# Designing a minibinder for an EF-hand domain-containing protein from Malpighiales

Target sequence: MEEISETAKAYYANLSEKQKRLAKDFFNEMDKDGDGKITFDEYEQRIKPKKGFNPIASSDFFRKLDKDGNGTLDFDEFVTLHYICATRRVFYCDECRVFLDRVYFTCVQCFNGSGNTYDLCVSCYRDKNIINHHKDAVFLDNYTMLHAKRNQNNASASKGKKGVEETVELAK

Starting binder: SEVRILKIIRSKAEDQLFLATDYLVELREEADPGSEDDMKRIRIVEKLIDDKQYTIIKSNMRILFLQ

Modelled complex:
Amino acid sequence: MEEISETAKAYYANLSEKQKRLAKDFFNEMDKDGDGKITFDEYEQRIKPKKGFNPIASSDFFRKLDKDGNGTLDFDEFVTLHYICATRRVFYCDECRVFLDRVYFTCVQCFNGSGNTYDLCVSCYRDKNIINHHKDAVFLDNYTMLHAKRNQNNASASKGKKGVEETVELAK
Amino acid sequence: SEVRILKIIRSKAEDQLFLATDYLVELREEADPGSEDDMKRIRIVEKLIDDKQYTIIKSNMRILFLQ
Repeated sequence: MEEISETAKAYYANLSEKQKRLAKDFFNEMDKDGDGKITFDEYEQRIKPKKGFNPIASSDFFRKLDKDGNGTLDFDEFVTLHYICATRRVFYCDECRVFLDRVYFTCVQCFNGSGNTYDLCVSCYRDKNIINHHKDAVFLDNYTMLHAKRNQNNASASKGKKGVEETVELAK
Repeated sequence: SEVRILKIIRSKAEDQLFLATDYLVELREEADPGSEDDMKRIRIVEKLIDDKQYTIIKSNMRILFLQ
């Protein structure tokens, strides 16, 4: 949680004044009493899961945001929640359901498809026990995925799929 | 549904943000700092980018609260 909190501070600092005002409006919307603090009950009313699983709806996640442990979020603690929600960084491991607060692994086939992604935490990737997904799946971490997408963009401009096919044939 | 409409709004804003960002790069590379027209176009596109980012953030938050 420390790394994502520092990321969120940097993200917020680079928002325009209009975008910062929107963040404050969301904070005030969750703070029903207007006392400058969001209780877990206020949080739960806004984030409550309607169907399925939401990794940020738990009291455990709320306690991770509440750095001083006083049972409420002030605006500075809310900034981490704001980053997670505003950028759609609400990811969880599809095998163990832990919130993904750092680098994770994603199925390349699902990522390139039109459906939902399939994502793994470090532990589930390490153990290679992937029960609920195709056995031929290729997983890449976030940074390797970015390199692959950058290379794909360059290859699409001139020699994308054809270049890969030629490399495979030569290696035979 | 309201979530479906918000997802459409978000998708359109994301497309427009991408296009506006590319256009801003071109405008800044070609702008004459002494040209009021060039500087005005830059300011308009910067505001458009800010507005599209605002729309995306708002849509993401609303979709999350409705789901």

All structures and binding effects here are computed estimates that only experiments could confirm.

## Helix 2 and the C-terminal loop

Trial 1 makes the binder substitutions M61->L, F65->M and L66->M. M61 packs against target F26, C85 and A86, F65 against target F26, M30, R46 and I47, and L66 grazes target K50. In silico, affinity is on par with the starting design, which remains the reference that trials build on. L61 gives up A86 and M65 gives up M30 and I47, so this patch seems to tolerate some reshaping by other hydrophobic side chains.

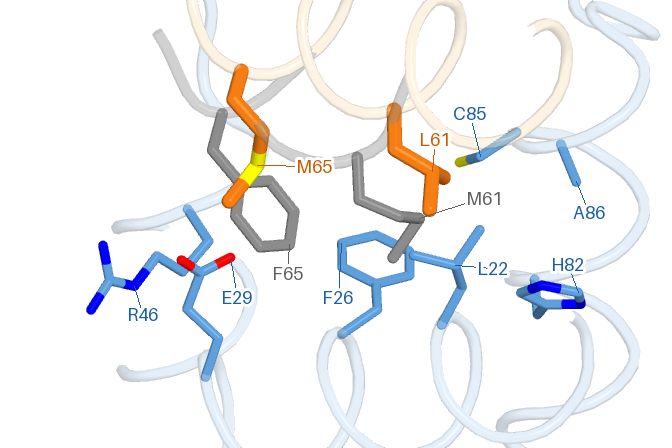
F65->M and M61->L near target F26, R46 and C85, with old side chains gray, new ones orange and target residues blue. These views use one predicted model apiece and draw its polar contacts as dashes; the text follows the consensus of the predictions, so the two can differ.

Trial 2 pairs Y54->M with F65->A, replacing a ring that rests on target K18 and L22 along with the ring in the loop. After these substitutions, the binder is predicted to lose much of its affinity. No reliable pose emerges. Alanine probably leaves the hydrophobic patch uncovered, though Y54->M may contribute.

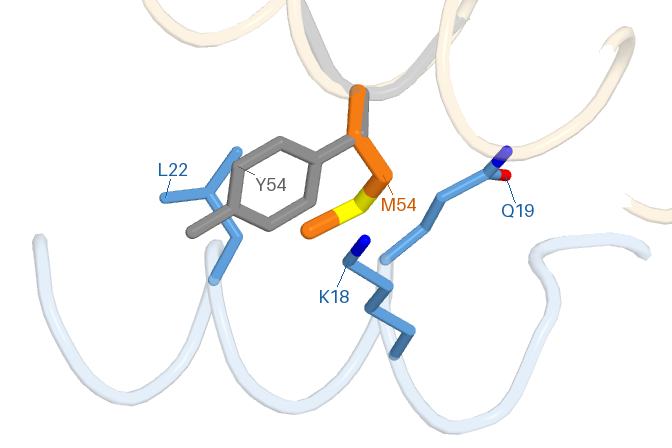
Y54->M, overlaid on the reference pose, beside target K18, Q19 and L22.

Trial 3 is R43->K, at a helix 2 position with no lasting target contact. With it, predicted binding holds steady, and the reference is unchanged. Lysine keeps the positive charge and also stays clear of the target.

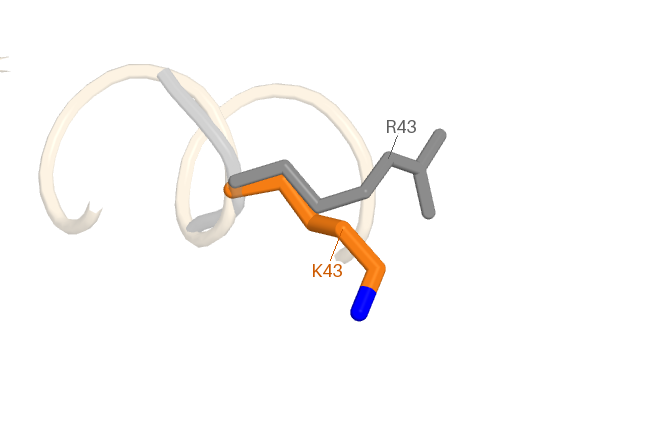
R43->K, with no target residue close enough to draw.

Trial 4 combines I57->L, F65->D and Q67->S. I57 sits against target Q19, L22 and A86, F65 covers the patch around target M30, and Q67 brushes target K48 and K50. The computed effect on binding is strongly detrimental, and the binder finds no dependable placement. I suspect the cost of putting aspartate's charge on a greasy surface, but its effect isn't isolated.

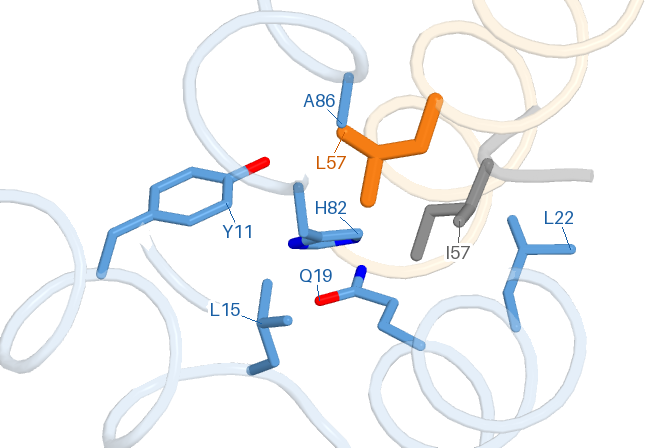
I57->L among target Q19, L22, H82 and A86.

## Around binder position 64

Trial 5 brings S35->D, K52->A and L64->F. Only L64 has a steady contact, with target C85. Applied to the reference, this set is predicted to favor binding, and the variant becomes the new reference. F64 packs on target I56, C85 and V90 and forms a backbone hydrogen bond with target K48. Binder E2 gains a salt bridge to K48, while M61 reaches target H82 and R62 target F26. D35 and A52 touch nothing steadily, but they make the binder more negative, which might suit the basic residues at this site. No single substitution can take the credit.

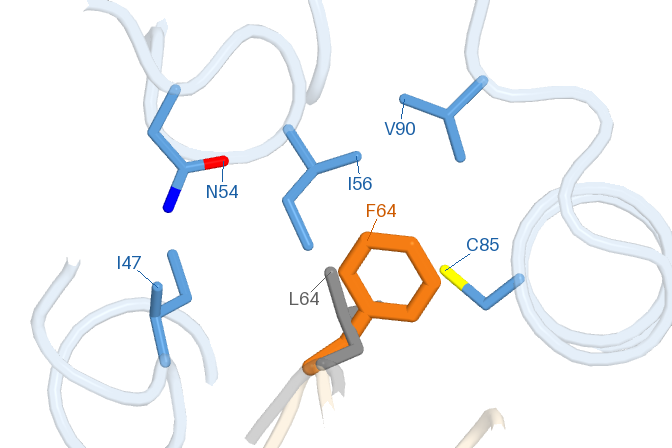
L64->F beside target I56, C85 and V90.

Trial 6 tries L6->A and F64->M. L6, in helix 1, only skims target K48, while F64 has the contacts just described. As a variant of the reference, this is a weaker predicted binder. A6 makes no steady contact, and M64 trades target V90 for I47. The links from binder E2, R62 and position 64 to K48 disappear, as does R62's packing on F26. Either substitution could be loosening this end of the interface.

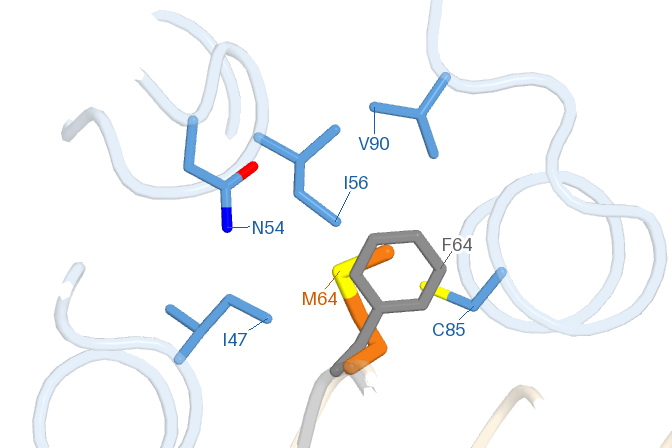
F64->M near target I47, I56, C85 and V90.

Trial 7 introduces L6->K, M61->F and F65->W. L6 lies at the edge of target K48, M61 contacts target F26, H82, C85 and A86, and F65 now nestles among target M30, Y43, R46, I47, I56, L81 and C85. In silico, affinity declines relative to the reference. F61 adds target F78, but W65 touches only F26, M30 and R46, and K6 nothing steadily. The pose shifts, losing the K48 links while binder Q67 gains a backbone hydrogen bond with target K50. The larger rings may not fit as deeply.

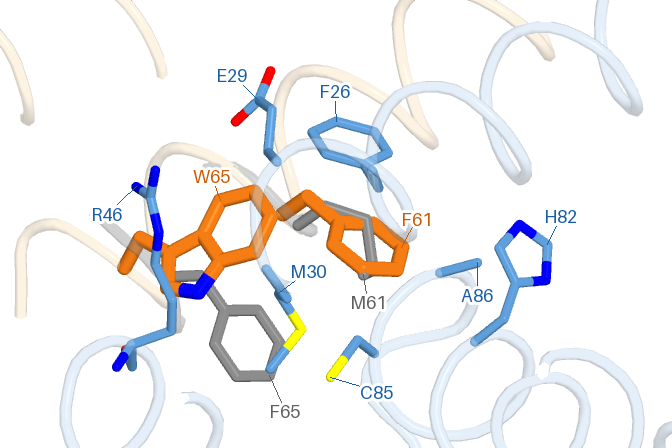
F65->W and M61->F near target F26, M30, R46 and H82.

## The middle of helix 2

Trial 8 is I57->N with K58->A. Both original residues lean on target L22, and I57 also meets Q19 and A86. After this pair, the binder is expected to show a large loss in affinity. A58 still touches L22, whereas N57 leaves L22 and Q19 and hydrogen bonds to target Y11. Binder D50 lets go of Q19, and E2 of K48. The new polar contact probably cannot repay the lost hydrophobic packing.

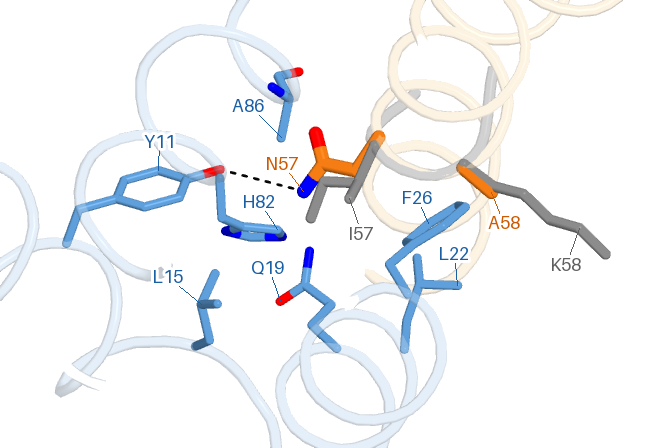
I57->N and K58->A around target Y11, Q19, L22 and A86.

Trial 9 makes only D50->T. D50 hydrogen bonds to target S16 and Q19 through its side chain, and to Q19 through its backbone. With threonine, predicted binding weakens sharply. Only the backbone bond survives, and the distant links to target K48 go too. Aspartate is well suited to accepting hydrogen bonds at the start of a helix, as here, and neutral, branched threonine apparently cannot reproduce that geometry.

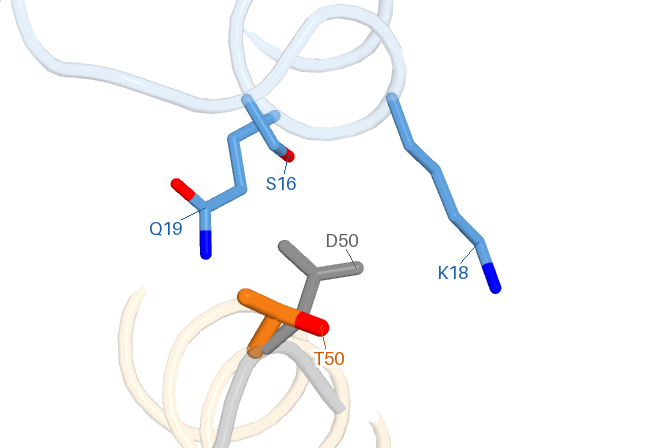
D50->T facing target S16, K18 and Q19.

Trial 10 is I56->P, where the binder's isoleucine hardly reaches target A86. The modelled effect on binding is severely detrimental. Proline makes the same marginal contact, yet binder D50 loses its hydrogen bonds to target S16 and Q19. Lacking a backbone NH, proline likely distorts the helix that holds the contact residues in register.

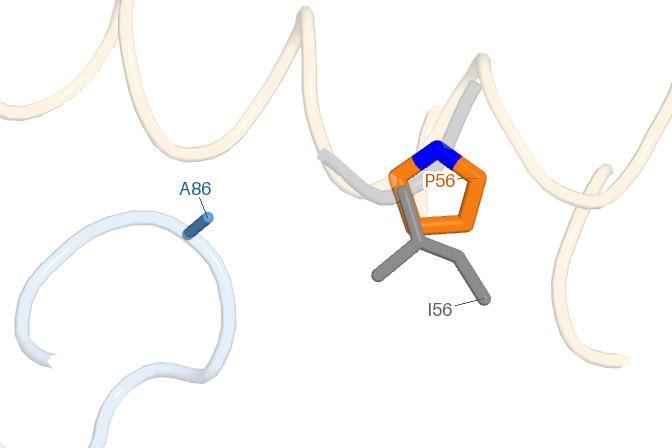
I56->P next to target A86.

Trial 11 combines Y54->F, R62->K and I63->V. Y54 lies over target K18, Q19 and L22, R62 packs on target F26 and bonds through its backbone to K48, and I63 grazes K48. Applied to the reference, the set is predicted to be binding-neutral, and it isn't carried forward. F54 drops Q19 and K62 drops F26, while the other contacts persist. The tyrosine hydroxyl therefore looks dispensable.

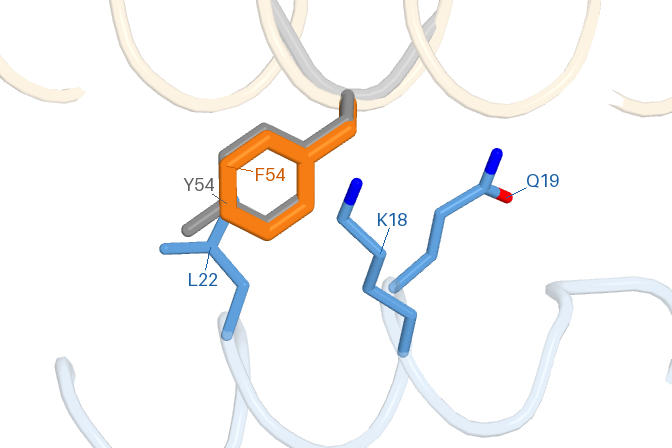
Y54->F against target K18, Q19 and L22.

## Outlying positions and polar contacts

Trial 12 makes F18->E in helix 1 and D37->E in helix 2, neither of which has a steady target contact. This variant is a stronger predicted binder and takes over as the reference. The contacts don't explain why: neither glutamate engages the target, and the links from binder E2, R62 and F64 to target K48 vanish. Extra negative charge or a better-behaved binder fold could be responsible.

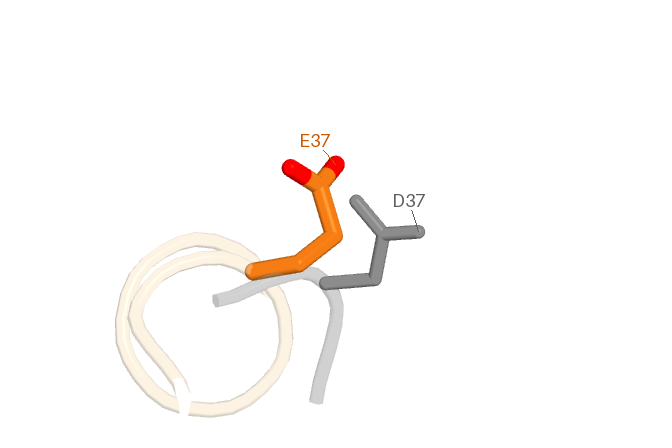
D37->E, with no target residue within drawing range.

Trial 13 pairs Y54->A with I57->Q. Both original residues pack on target Q19 and L22, with Y54 also on K18 and I57 on A86. In silico, affinity falls below the reference. A54 keeps only K18, while Q57 hydrogen bonds to target H82 and the backbone of Q19. Binder F65 picks up target F26 as R62 loses it, and K58 also leaves L22. Uncovering that leucine plausibly outweighs the new hydrogen bonds.

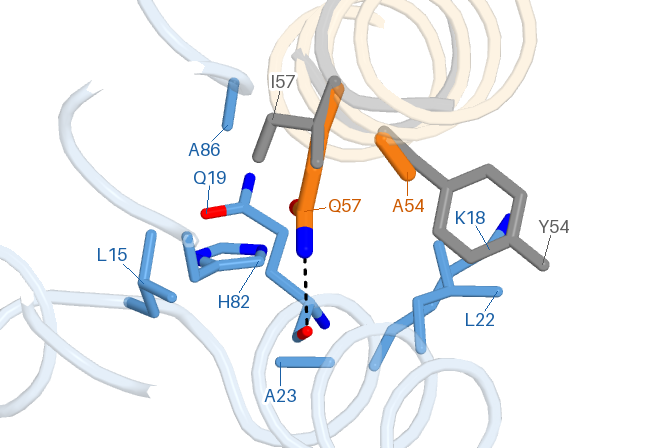
I57->Q and Y54->A near target K18, Q19, L22 and H82.

Trial 14 tests E14->S and D50->Y. E14 forms a salt bridge with target R88, and D50 bonds to target S16 and Q19. After these substitutions, the binder is expected to lose a great deal of affinity. S14 has no steady partner and Y50 merely brushes Q19. Binder D51 also loses its salt bridge to target K18, and Q53 its hydrogen bond to Q19. Together with trial 9, this suggests that the polar cluster depends on aspartate, although losing E14 may add to the cost.

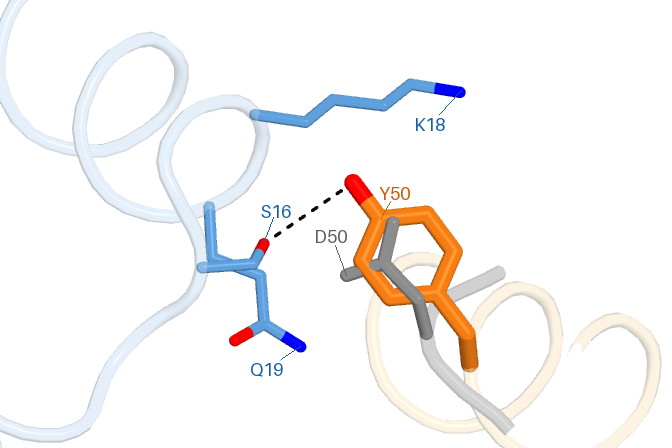
D50->Y beside target S16, K18 and Q19.

Trial 15 is D51->E with N60->F. D51 pairs with target K18, while N60 hydrogen bonds to the backbone of target A86 and packs on A86 and R88. With these substitutions, predicted binding weakens drastically, leaving no trustworthy pose. Glutamate keeps the charge, so the likelier culprit is phenylalanine, which is bulky and cannot make asparagine's hydrogen bond.

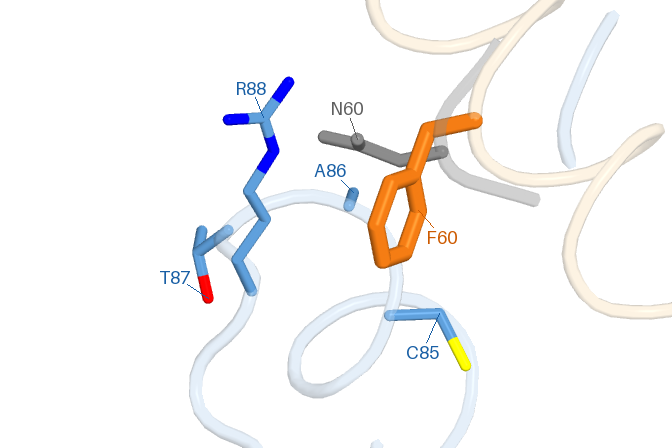
N60->F near target A86, T87 and R88.

## The hydrophobic face and its rim

Trial 16 makes F64->L, restoring the starting residue where the ring packs on target I56, C85 and V90. The computed effect on binding is favorable, and this becomes the reference. L64 keeps I56 and C85, and the pose shifts. The links from binder E2, R62 and L64 to target K48 return, and F65 gains target I56. Leucine may let the helix end settle better in this background, which also cautions against crediting phenylalanine for trial 5.

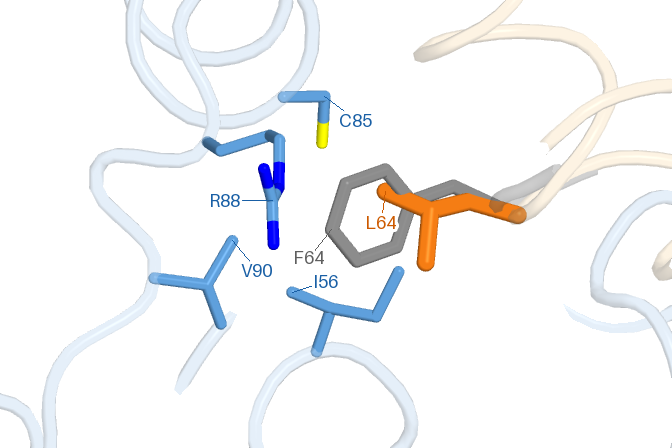
F64->L among target I56, C85, R88 and V90.

Trial 17 combines Y54->M and I63->W. Y54 covers target K18, Q19 and L22, and I63 has only a glancing contact with target K48. Applied to the reference, the pair is predicted to disfavor binding. M54 keeps the same partners and W63 packs on target R88, but binder D50 loses its backbone bond to Q19 and M61 leaves target H82. A flexible chain may seat less firmly than a ring, or tryptophan may nudge the helix.

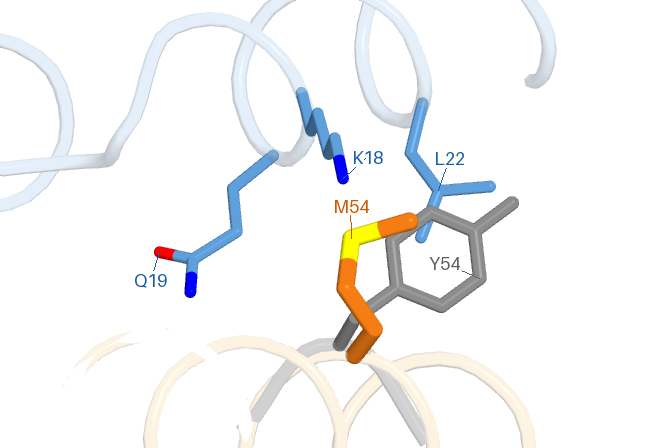
Y54->M over target K18, Q19 and L22.

Trial 18 introduces I57->E, M61->Q and F65->Y. These positions form a hydrophobic stripe, with I57 on target L22 and A86, M61 on target F26, H82 and C85, and F65 among target M30, Y43 and I47. The variant is a far weaker predicted binder, without a credible pose. Each substitution adds polarity, so burying the stripe probably means shedding water with little in return.

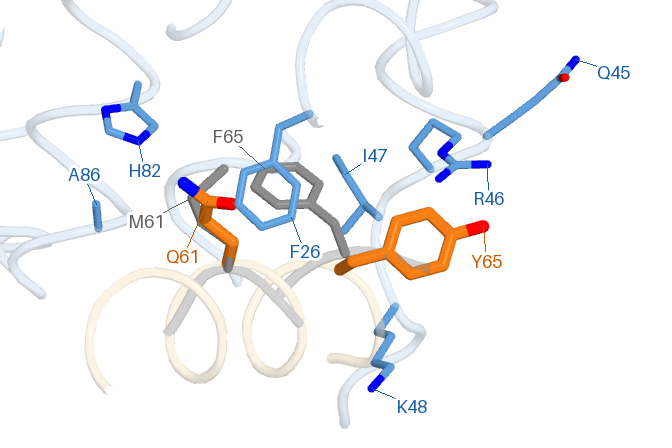
F65->Y and M61->Q, overlaid on the reference pose, near target F26, R46, I47 and H82.

Trial 19 is E14->K with I57->T. E14 by now only skims target R88, and I57 packs on target Q19, L22 and A86. In silico, affinity drops far below the reference. K14 puts a positive charge near R88. T57 keeps L22 and A86 and hydrogen bonds to Q19, as does the backbone of binder Q53, but D50 releases Q19 and E2 releases K48. Charge repulsion and a disturbed polar cluster could both contribute.

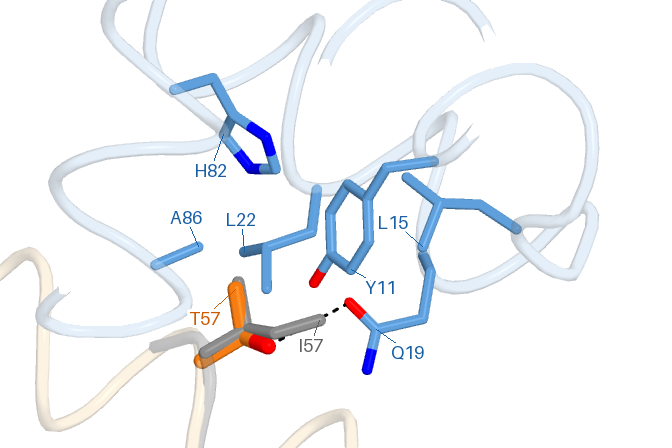
I57->T beside target Q19, L22 and A86.

## What this target wants from a binder

The best design comes from trial 16 and carries F18->E, S35->D, D37->E and K52->A. Its modelled interface is confident, and it is predicted to bind far better than the start, although none of those residues steadily touches the target.

Final binder: SEVRILKIIRSKAEDQLELATDYLVELREEADPGDEEDMKRIRIVEKLIDDAQYTIIKSNMRILFLQ

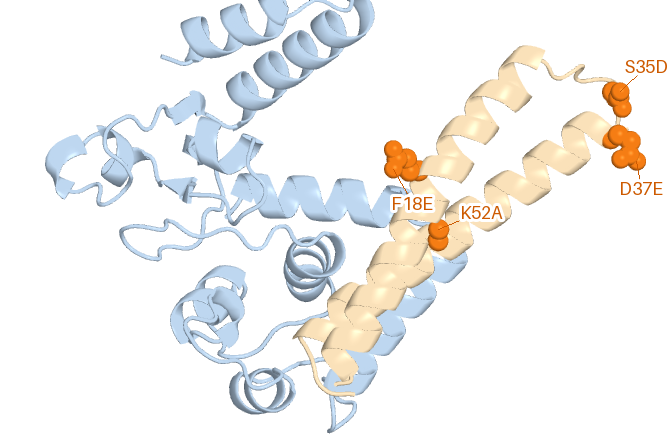
The final complex, with the target pale blue, the binder pale orange and side chains that differ from the start as orange spheres.

The predictions favor an unbroken helix 2 with a hydrophobic face. On the binder, that means tyrosine or phenylalanine at 54 and isoleucine at 57 over target L22, methionine or leucine at 61 against target F26 and C85, and leucine at 64 against target I56 and C85. Phenylalanine at 65 fills the pocket around target M30, Y43 and I47, with methionine tolerated in the starting background.

Around that face, they favor binder D50 for target S16 and Q19, the clearest single requirement, supported by Q53 on Q19, D51 on K18 and N60 on the backbone of A86. In the final model the binder's last residues also hydrogen bond to target R46. A more negative surface away from the interface accompanies predicted gains, though the cause is uncertain.

The predictions argue against replacing D50 or putting proline within helix 2. On the evidence of combined substitutions, they also disfavor polar residues at 57, alanine or aspartate at 65, bulkier rings at 60, 61 and 65, and added positive charge near target R88.